The starting design is a minibinder of 85 residues that lays two helices against its target, a HEPN domain-containing protein from Cyanophyceae.

Target: MDKAKRTLVQFWLKKSQRDLTAAQKLAQELPDIAIYHCQQAAEKALKGFLVLHDTNPGDTHNINTLVRLASTFKPELAAVLKEAGYLSQYNQTYRYPMESTEDFNPTPGELKKADKLASDVYKNVIDSLPADITGN

Starting design: MSGLSPEEKEKLLKNVKKAEEKFFDKMDELNNALDDIEEELEKSGLDEKTKEKLLMLIDEIEDKYMQEGATMWMFAKLVEEIAKQ

A model of the two together, with the target as the first chain:
């Protein structure tokens, strides 16, 4: 694996894990920011997976698009991650609609679902990578 | 595949790989500087919401240069494939 590719994959996976940690840390006091981190964790993990498979992920924030691309390389991801698109609504661009209602916080149930889905994406990506990427 | 001599292909590939190396060296330097800033913010007396907003801006900066890194890597990869033809 060339150095540039390794750097991109490892960086996105590191940032994905940090997003999962941030979501758990912020869940009680800043649930709107915590759920944003859930979406970011899934996005970054999938982008790392795509680069490993020689695919430029682009600047999309759409989790369904990323899962669909990933499943062209590992078809079982389509079924395992079929609900991960739920996370796409929590990207900052889509979290605050054009209307001025800015006090929307996710419910505890919504955050729990988002955390589960984000953790599942991360786990499935990590489990599919070479050990020299995940173990350093 | 015509249009470039073997020598022109080798020179182009060498220059593109050098540009890629420079990009990722700069990216590593920026990442290290941003890590130091993140640590400083975490230790600060700022309220938690202000810290998280600033960290989200740092994340946006990192996301943008990571996208540029992926494009630079794909560009170099494509040039390498052309040079093999």
């Amino acid at each position: 694996m060339d150095k540039a590719k390794r750097t991109l994959v490892q960086f996105w996976l590191k940032k994905s894990q940090r997003d999962l940690t941030a979501a758990q840390k912020l869940a009680q006091e800043l649930p709107d920011i915590a759920i944003y981190h859930c979406q970011q964790a899934a996005e970054k993990a999938l982008k790392g997976f795509l680069v490993l498979h020689d695919t430029n992920p682009g600047d999309t924030h759409n989790i369904n698009t990323l899962v669909r691309l990933a499943s062209t390389f590992k078809p079982e991801l389509a079924a395992v991650l079929k609900e991960a698109g739920y996370l796409s609504q929590y990207n900052q661009t889509y979290r605050y609609p054009m209307e001025s209602t800015e006090d929307f916080n996710p419910t505890p149930g919504e955050l729990k679902k988002a955390d589960k889905l984000a953790s599942d994406v991360y786990k499935n990506v990590i489990d599919s990578l070479p050990a020299d990427i995940t173990g350093n | 595949m015509s249009g470039l001599s073997p020598e022109e292909k080798e020179k182009l590939l060498k220059n593109v790989k050098k540009a890629e190396e420079k990009f990722f060296d700069k990216m590593d330097e920026l990442n290290n500087a941003l890590d130091d800033i993140e640590e400083e913010l975490e230790k600060s007396g700022l309220d938690e919401k202000t810290k998280e907003k600033l960290l989200m801006l740092i994340d946006e900066i990192e996301d943008k240069y990571m996208q540029e890194g992926a494009t630079m890597w794909m560009f170099a990869k494509l040039v390498e494939e052309i040079a093999k033809q």

No experiment stands behind what follows: structures and binding outcomes alike are computed.

On the binder's first helix, Phe24 rests on target Ala4, Thr7 and Leu8, and acidic side chains pair with target Lys14, Lys15, Arg18 and Lys25. The second helix runs from the target's hydrophobic Leu26, Leu30 and Ile33, past its Phe11 and Trp12, to its Val51 and the loop around its Asp54. This design is the first incumbent, the best so far, against which a candidate is judged.

The first candidate has tyrosine in place of Phe24, aspartate in place of both Glu52 and Glu62, and alanine in place of Gly69. The way I see it, this is a large predicted loss for binding. No reliable pose emerges, so there are no new contacts to read. Shortening the glutamates may pull position 52 away from target Leu26, Leu30 and Ile33, and position 62 from target Lys15, but that is conjecture.

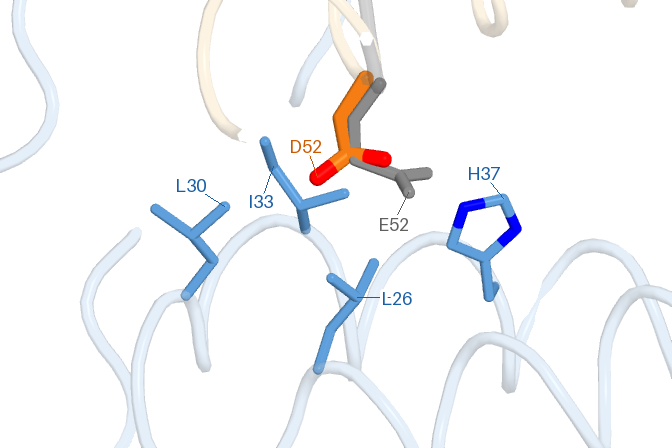
Aspartate in place of Glu52 near target Leu26, Leu30 and Ile33, with the old side chain gray, the new one orange and target residues blue. In every panel, a dashed line is a polar contact in that particular model; the description keeps to bonds found in a majority of the models.

Next come leucine in place of Glu48 and arginine in place of Lys49. From what the model says, the pair likely enhances binding. Leu48 keeps the contacts with target Leu26 and Leu30 and adds Glu29, plausibly a better match than a carboxylate for this greasy, partly acidic patch. Arg49 still lies on target Leu30 and now forms a salt bridge with Asp32. Either could be responsible, and both go forward in the new incumbent.

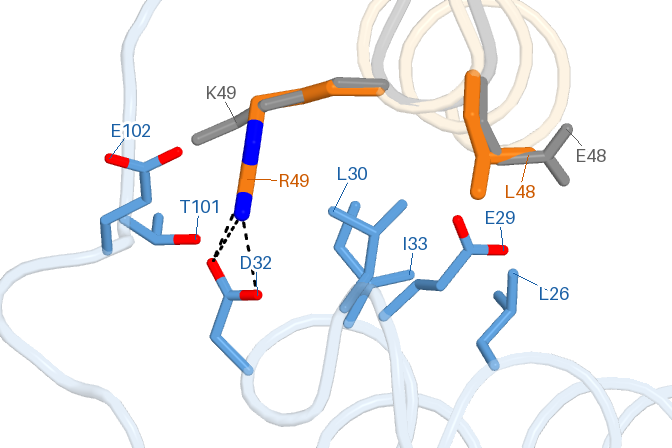
Leucine in place of Glu48 and arginine in place of Lys49, with target Leu26, Glu29, Leu30 and Asp32.

This candidate puts methionine in place of Asn31, valine in place of Ile37, aspartate in place of Thr50 and glutamine in place of Glu62. Seemingly, its predicted affinity is about the same as the incumbent's. Met31 touches target Phe11 as asparagine did, and positions 37 and 50 stay clear of the target. Gln62 trades a salt bridge to target Lys15 for a hydrogen bond, suggesting that charge is optional there. The incumbent stays.

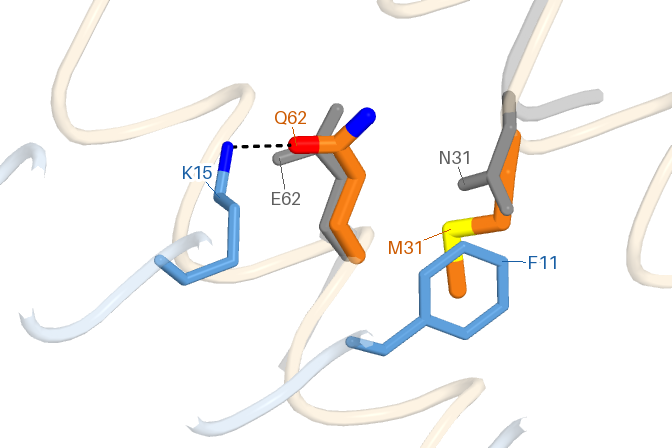
Glutamine in place of Glu62 and methionine in place of Asn31, with target Phe11 and Lys15.

Once isoleucine is in place of Asp28, methionine in place of Asn31, alanine in place of Gly69 and glutamine in place of Met74, the binder is predicted to hold the target more tightly. Asp28 had no lasting contact, whereas Ile28 joins binder Met27 and Met31 in a hydrophobic cluster on target Phe11. Gln74 hydrogen-bonds to target Asn56, where methionine only leaned. Ala69 scarcely reaches target Leu8, though it may steady the helix. The credit cannot be divided, and all four replacements enter the incumbent.

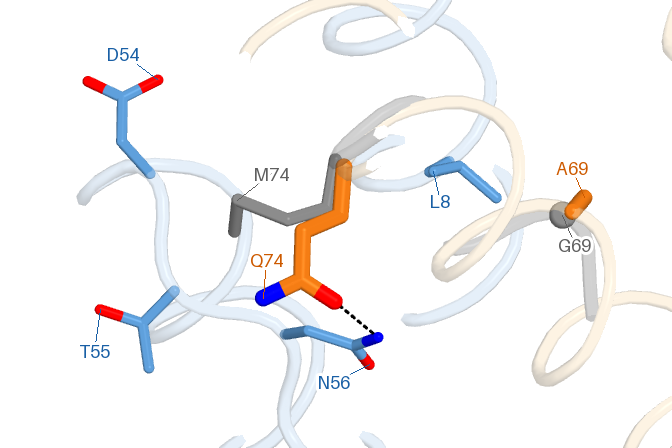
Glutamine in place of Met74 and alanine in place of Gly69, with target Leu8, Thr55 and Asn56.

Assessed next: tyrosine in place of Glu20, valine in place of Phe24, tyrosine in place of Arg49 and lysine in place of Trp73. Predicted verdict: a large loss. The incumbent's Arg49 pairs with target Asp32 and Glu102 and hydrogen-bonds to Thr101; tyrosine instead lies on target Met98 and Glu99. Lys73 finds target Asp2 but abandons tryptophan's broad contact with Lys5, Leu8, Val51 and the nearby loop. Val24 loses target Thr7, and Tyr20 contributes little. The pose shifts, perhaps because both ends lose their anchors.

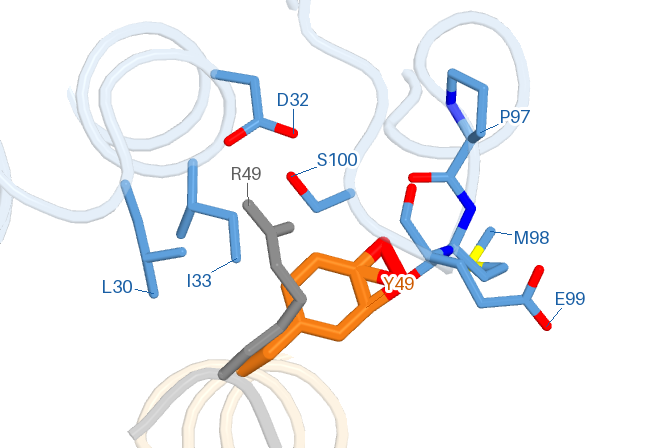
Tyrosine in place of Arg49, with target Leu30, Asp32, Met98 and Glu99.

With serine in place of Asp59 and asparagine in place of Thr71, I read the prediction as a non-event for binding. Ser59 turns salt bridges with target Lys15 and Lys44 into hydrogen bonds and removes a negative charge near target Asp19, effects that may cancel. Asn71 preserves the hydrogen bond to target Asn56. Neither replacement is kept.

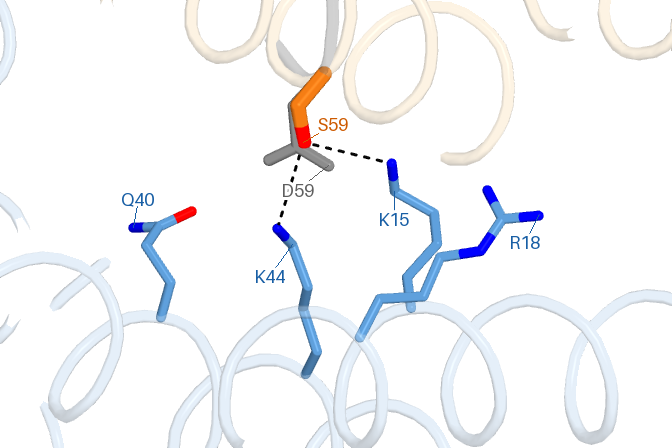
Serine in place of Asp59, with target Lys15 and Lys44.

The next candidate has methionine in place of both Glu20 and Asp63, alanine in place of Asp59 and aspartate in place of Glu62. According to the model, it likely diminishes binding sharply. Asp62 still pairs with target Lys15, but Ala59 and Met63 give up their salt bridges to Lys15 and Lys44, which probably leaves those lysines short of polar partners. Met20 moves from target Ala4 to Met1.

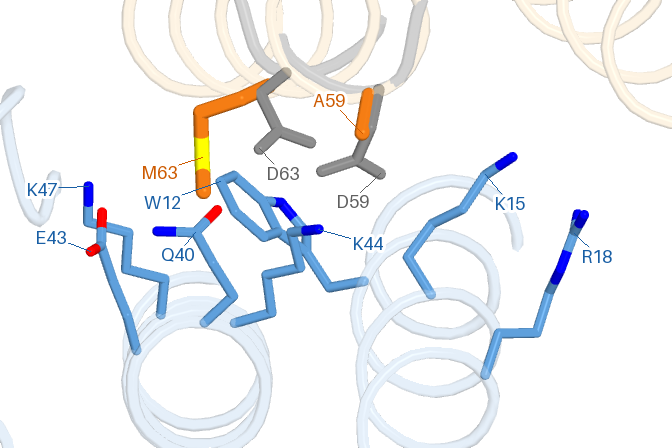
Methionine in place of Asp63 and alanine in place of Asp59, with target Trp12, Lys15 and Lys44.

With leucine in place of Glu20 and valine in place of Ala70, predicted affinity appears far lower than the incumbent's. Leu20 lets go of target Ala4. Val70 presses on target Trp12, Val51 and Asn56, where alanine hardly touched anything, while binder Phe24 and Met27 lose contacts. The added bulk may be wedging the partners apart.

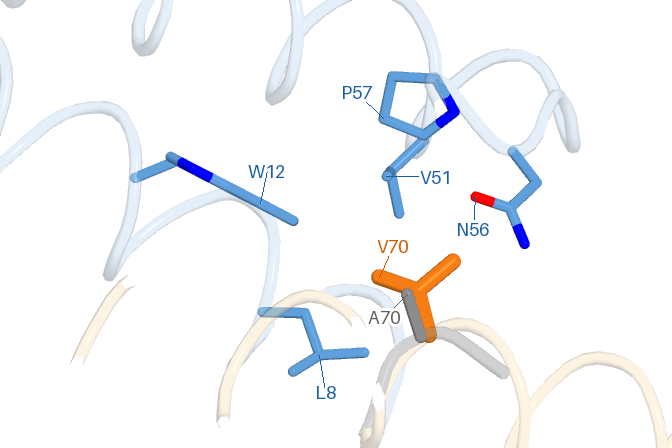
Valine in place of Ala70, with target Trp12, Val51 and Asn56.

Once arginine stands in place of Glu20 and glutamate in place of Lys77, the binder is expected to hold much more loosely. Arg20 turns a repulsion with target Asp2 into a salt bridge. Glu77, however, forfeits the bridge to target Asp54, and binder Trp73 comes off target Leu8 and Val51. I suspect the acid is unwelcome beside Asp54, though it is not tested alone.

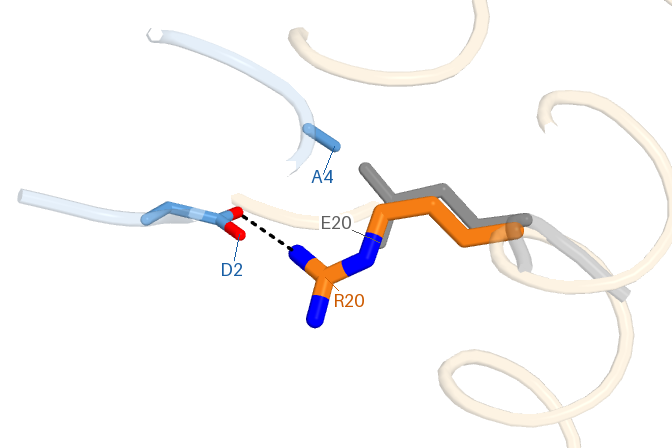
Arginine in place of Glu20, with target Asp2 and Ala4.

Up for comparison: glutamate in place of Arg49 and arginine in place of Lys77. Computed verdict: a loss. Glu49 retains target Leu30 but cannot pair with the acidic Asp32 and Glu102. Arg77 stays positive yet switches from target Asp54 to Asp2, so charge alone does not seem to preserve that contact.

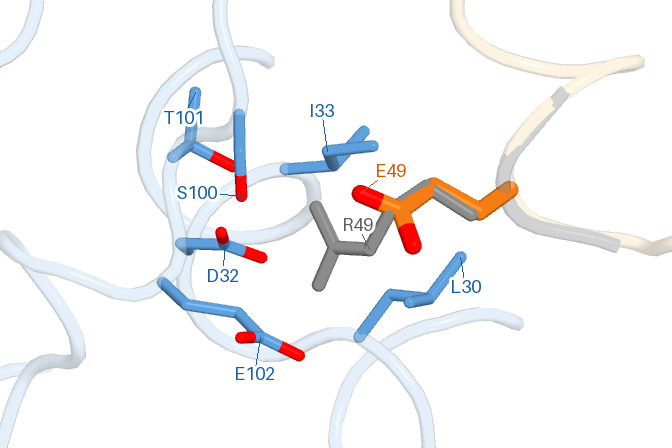
Glutamate in place of Arg49, with target Leu30, Asp32 and Glu102.

Tyrosine in place of Phe24 with alanine in place of Met27 is, as I see it, a large predicted loss. Tyr24 keeps only target Ala4, and Ala27 no longer reaches target Phe11. The pose shifts, with binder Ile28 sliding from Phe11 onto target Ala4, Thr7 and Leu8. An added hydroxyl and a shortened neighbour may both unsettle this hydrophobic fit.

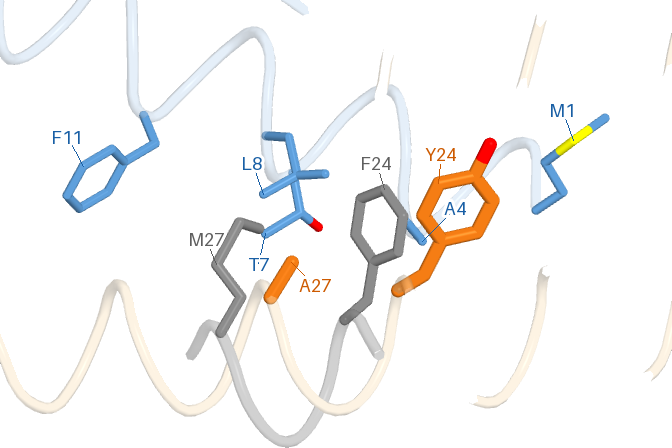
Tyrosine in place of Phe24 and alanine in place of Met27, with target Ala4, Thr7, Leu8 and Phe11.

For leucine in place of Arg49 and glutamate in place of Asp63, the model says binding likely falls a long way. Leu49 keeps target Leu30 but none of arginine's polar contacts. Glu63 remains on target Trp12, but its charge leaves Lys15 and Lys44 for Lys47 and comes close to the acidic Glu43. Length may matter here as much as charge.

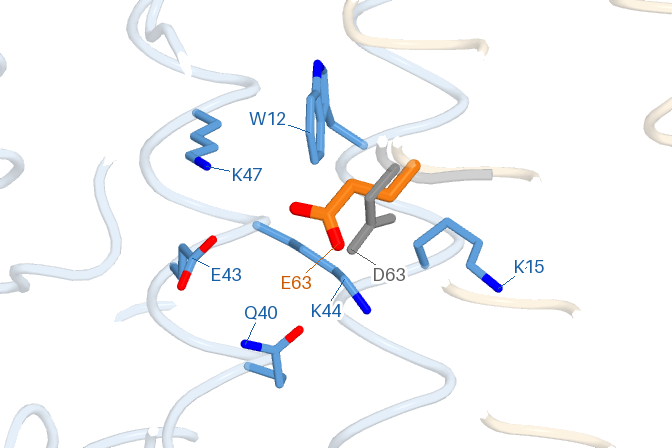
Glutamate in place of Asp63, with target Lys15, Glu43, Lys44 and Lys47.

Given glycine in place of Glu20 and valine in place of Ala69, the candidate's predicted affinity seems level with the incumbent's. Gly20 sheds both the contact with target Ala4 and the repulsion from Asp2, and Val69 still only grazes target Leu8. Glu20 thus looks dispensable, so its absence alone is unlikely to explain the earlier losses. The incumbent is unchanged.

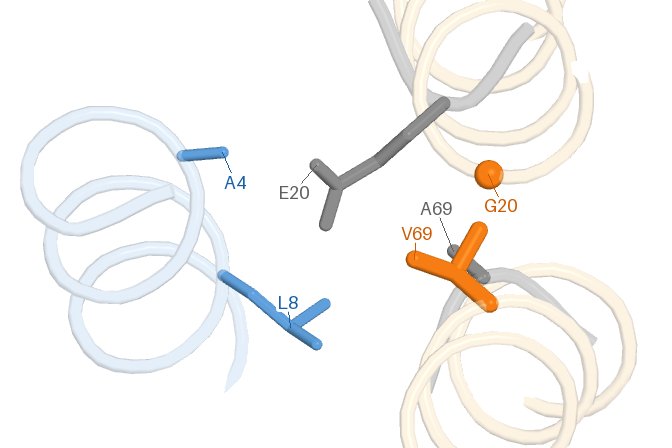
Glycine in place of Glu20 and valine in place of Ala69, with target Ala4 and Leu8.

Once the binder takes leucine in place of Glu20, methionine in place of Phe24, tryptophan in place of Asp63 and serine in place of Gln74, it is predicted to bind far more weakly. Trp63 spreads over target Trp12, Lys47, Val51 and Pro57, at the cost of the bridges to Lys15 and Lys44. Ser74 loses the hydrogen bond to target Asn56, Met24 holds only target Ala4, and Leu20 moves to target Met1. The pose shifts, and the new packing apparently cannot compensate.

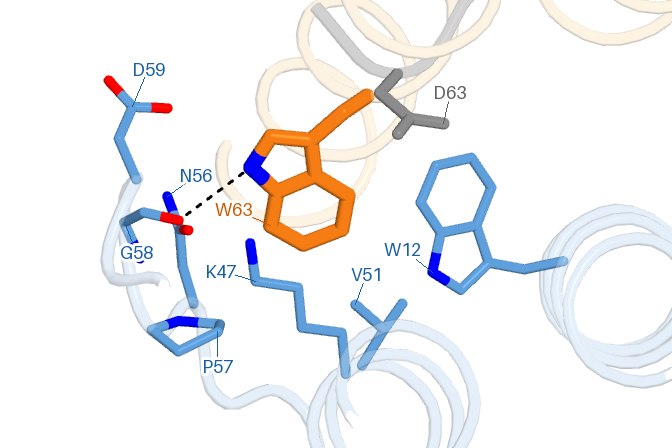
Tryptophan in place of Asp63, with target Trp12, Lys47, Val51 and Pro57.

Evaluated: lysine in place of both Glu52 and Ala70. Predicted verdict: a large loss. Lys52 covers the same target Leu26, Leu30 and Ile33 as glutamate, so its contacts explain little. Lys70 reaches target Asn56 and Pro57, while binder Asp59 and Asp63 lose target Lys15. As with valine, a larger residue at 70 may push its neighbours out of position.

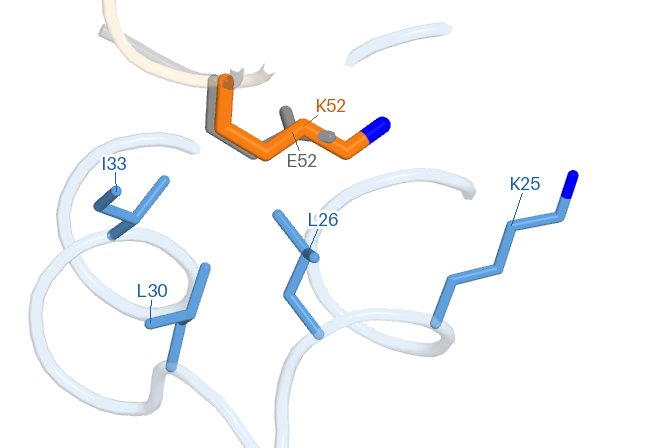
Lysine in place of Glu52, with target Leu26, Leu30 and Ile33.

To my reading, phenylalanine in place of both Glu20 and Lys77 is a heavy predicted loss. Phe20 finds no stable partner. Phe77 lies against target Asp54, where a ring is probably a poor substitute for lysine's salt bridge.

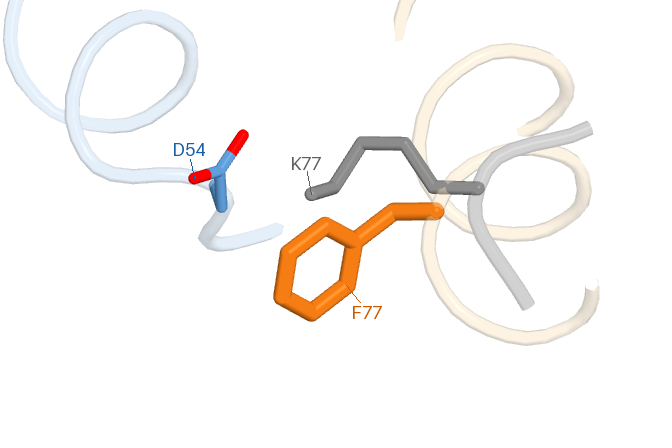
Phenylalanine in place of Lys77, with target Asp54.

Another candidate carries glycine in place of Phe24, alanine in place of Met31, histidine in place of Lys53 and leucine in place of Asp63. By the model's account, it likely diminishes binding. Gly24 gives up nearly all of the ring's packing, though Ala31 still touches target Phe11. His53 keeps target Pro97 but loses the hydrogen bond to the backbone of Glu99, and Leu63 cannot pair with the target's lysines. The pose shifts. The contacts do not explain why this costs less than some milder changes.

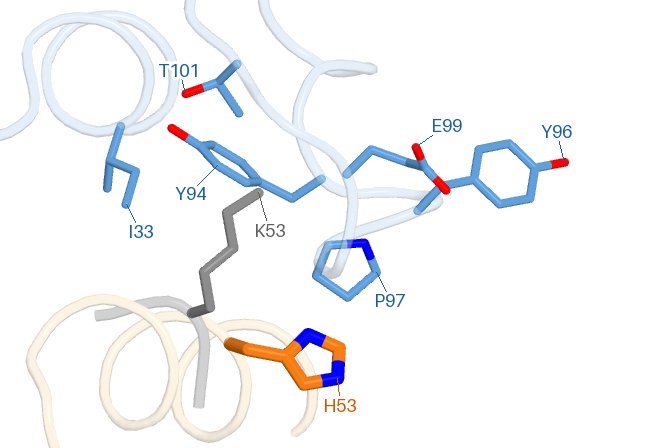
Histidine in place of Lys53, with target Pro97 and Glu99.

With tyrosine in place of Asp35, phenylalanine in place of Arg49, serine in place of Met66 and histidine in place of Thr71, predicted affinity looks far below the incumbent's. Tyr35 gains target Lys14 and Arg18, and His71 keeps the hydrogen bond to target Asn56. But Phe49 exchanges arginine's polar network for packing on target Leu30 and Ile33, and Ser66 hydrogen-bonds to target Trp12 while releasing Phe11 and Lys15. Those departures may account for the shifted pose.

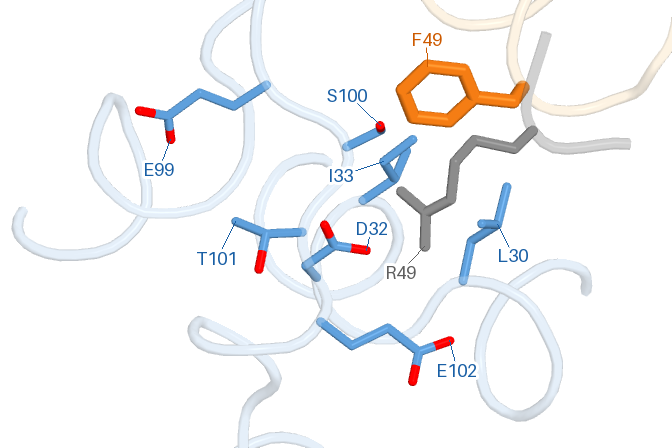
Phenylalanine in place of Arg49, with target Leu30, Asp32, Ile33 and Glu102.

The best design overall is the standing incumbent, which adds Ile28, Met31, Leu48, Arg49, Ala69 and Gln74 to the start. It is predicted to bind far better than the starting design, with a confidently modelled interface.

Final design: MSGLSPEEKEKLLKNVKKAEEKFFDKMIELMNALDDIEEELEKSGLDLRTKEKLLMLIDEIEDKYMQEAATMWQFAKLVEEIAKQ

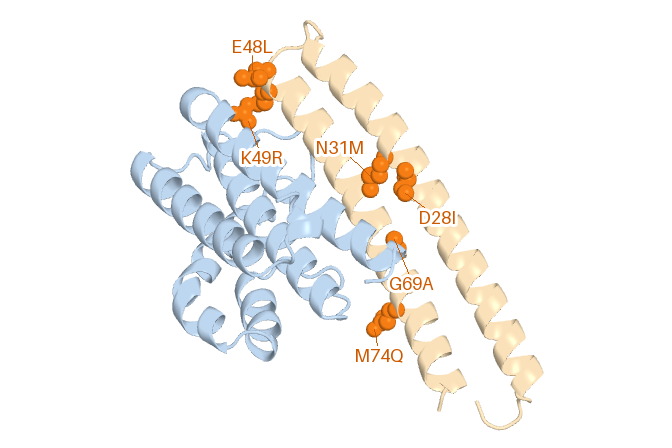
The final complex, with the target pale blue, the binder pale orange and side chains that differ from the start as orange spheres.

Since replacements always came in groups, preferences at single positions remain inferences. The predictions favor hydrophobic cover for the target's first helix: binder Phe24 on target Ala4, Thr7 and Leu8, binder Met27, Ile28, Met31 and Met66 around target Phe11, and binder Trp73 between target Leu8 and Val51. At the other end, they favor leucine at binder position 48 on target Leu26 and Leu30, beside an arginine at 49 that reaches target Asp32 and Glu102. Binder Glu52 and Met56 cover target Ile33, and binder Lys53 holds the loop at target Pro97 and Glu99.

For target Lys15 and Lys44, the predictions favor a short acid at binder position 63, supported by acidic or neutral polar residues at 59 and 62. They also favor hydrogen-bonding side chains at 71 and 74 for target Asn56, and lysine at 77 for target Asp54. They weigh against enlarging Ala70, stripping the polar partners from the target's lysines, or replacing Phe24, Arg49 or Asp63, even with close relatives at 24 and 63. Binder position 20 appears able to do without a side chain, and no candidate with a bulky replacement there is predicted to benefit.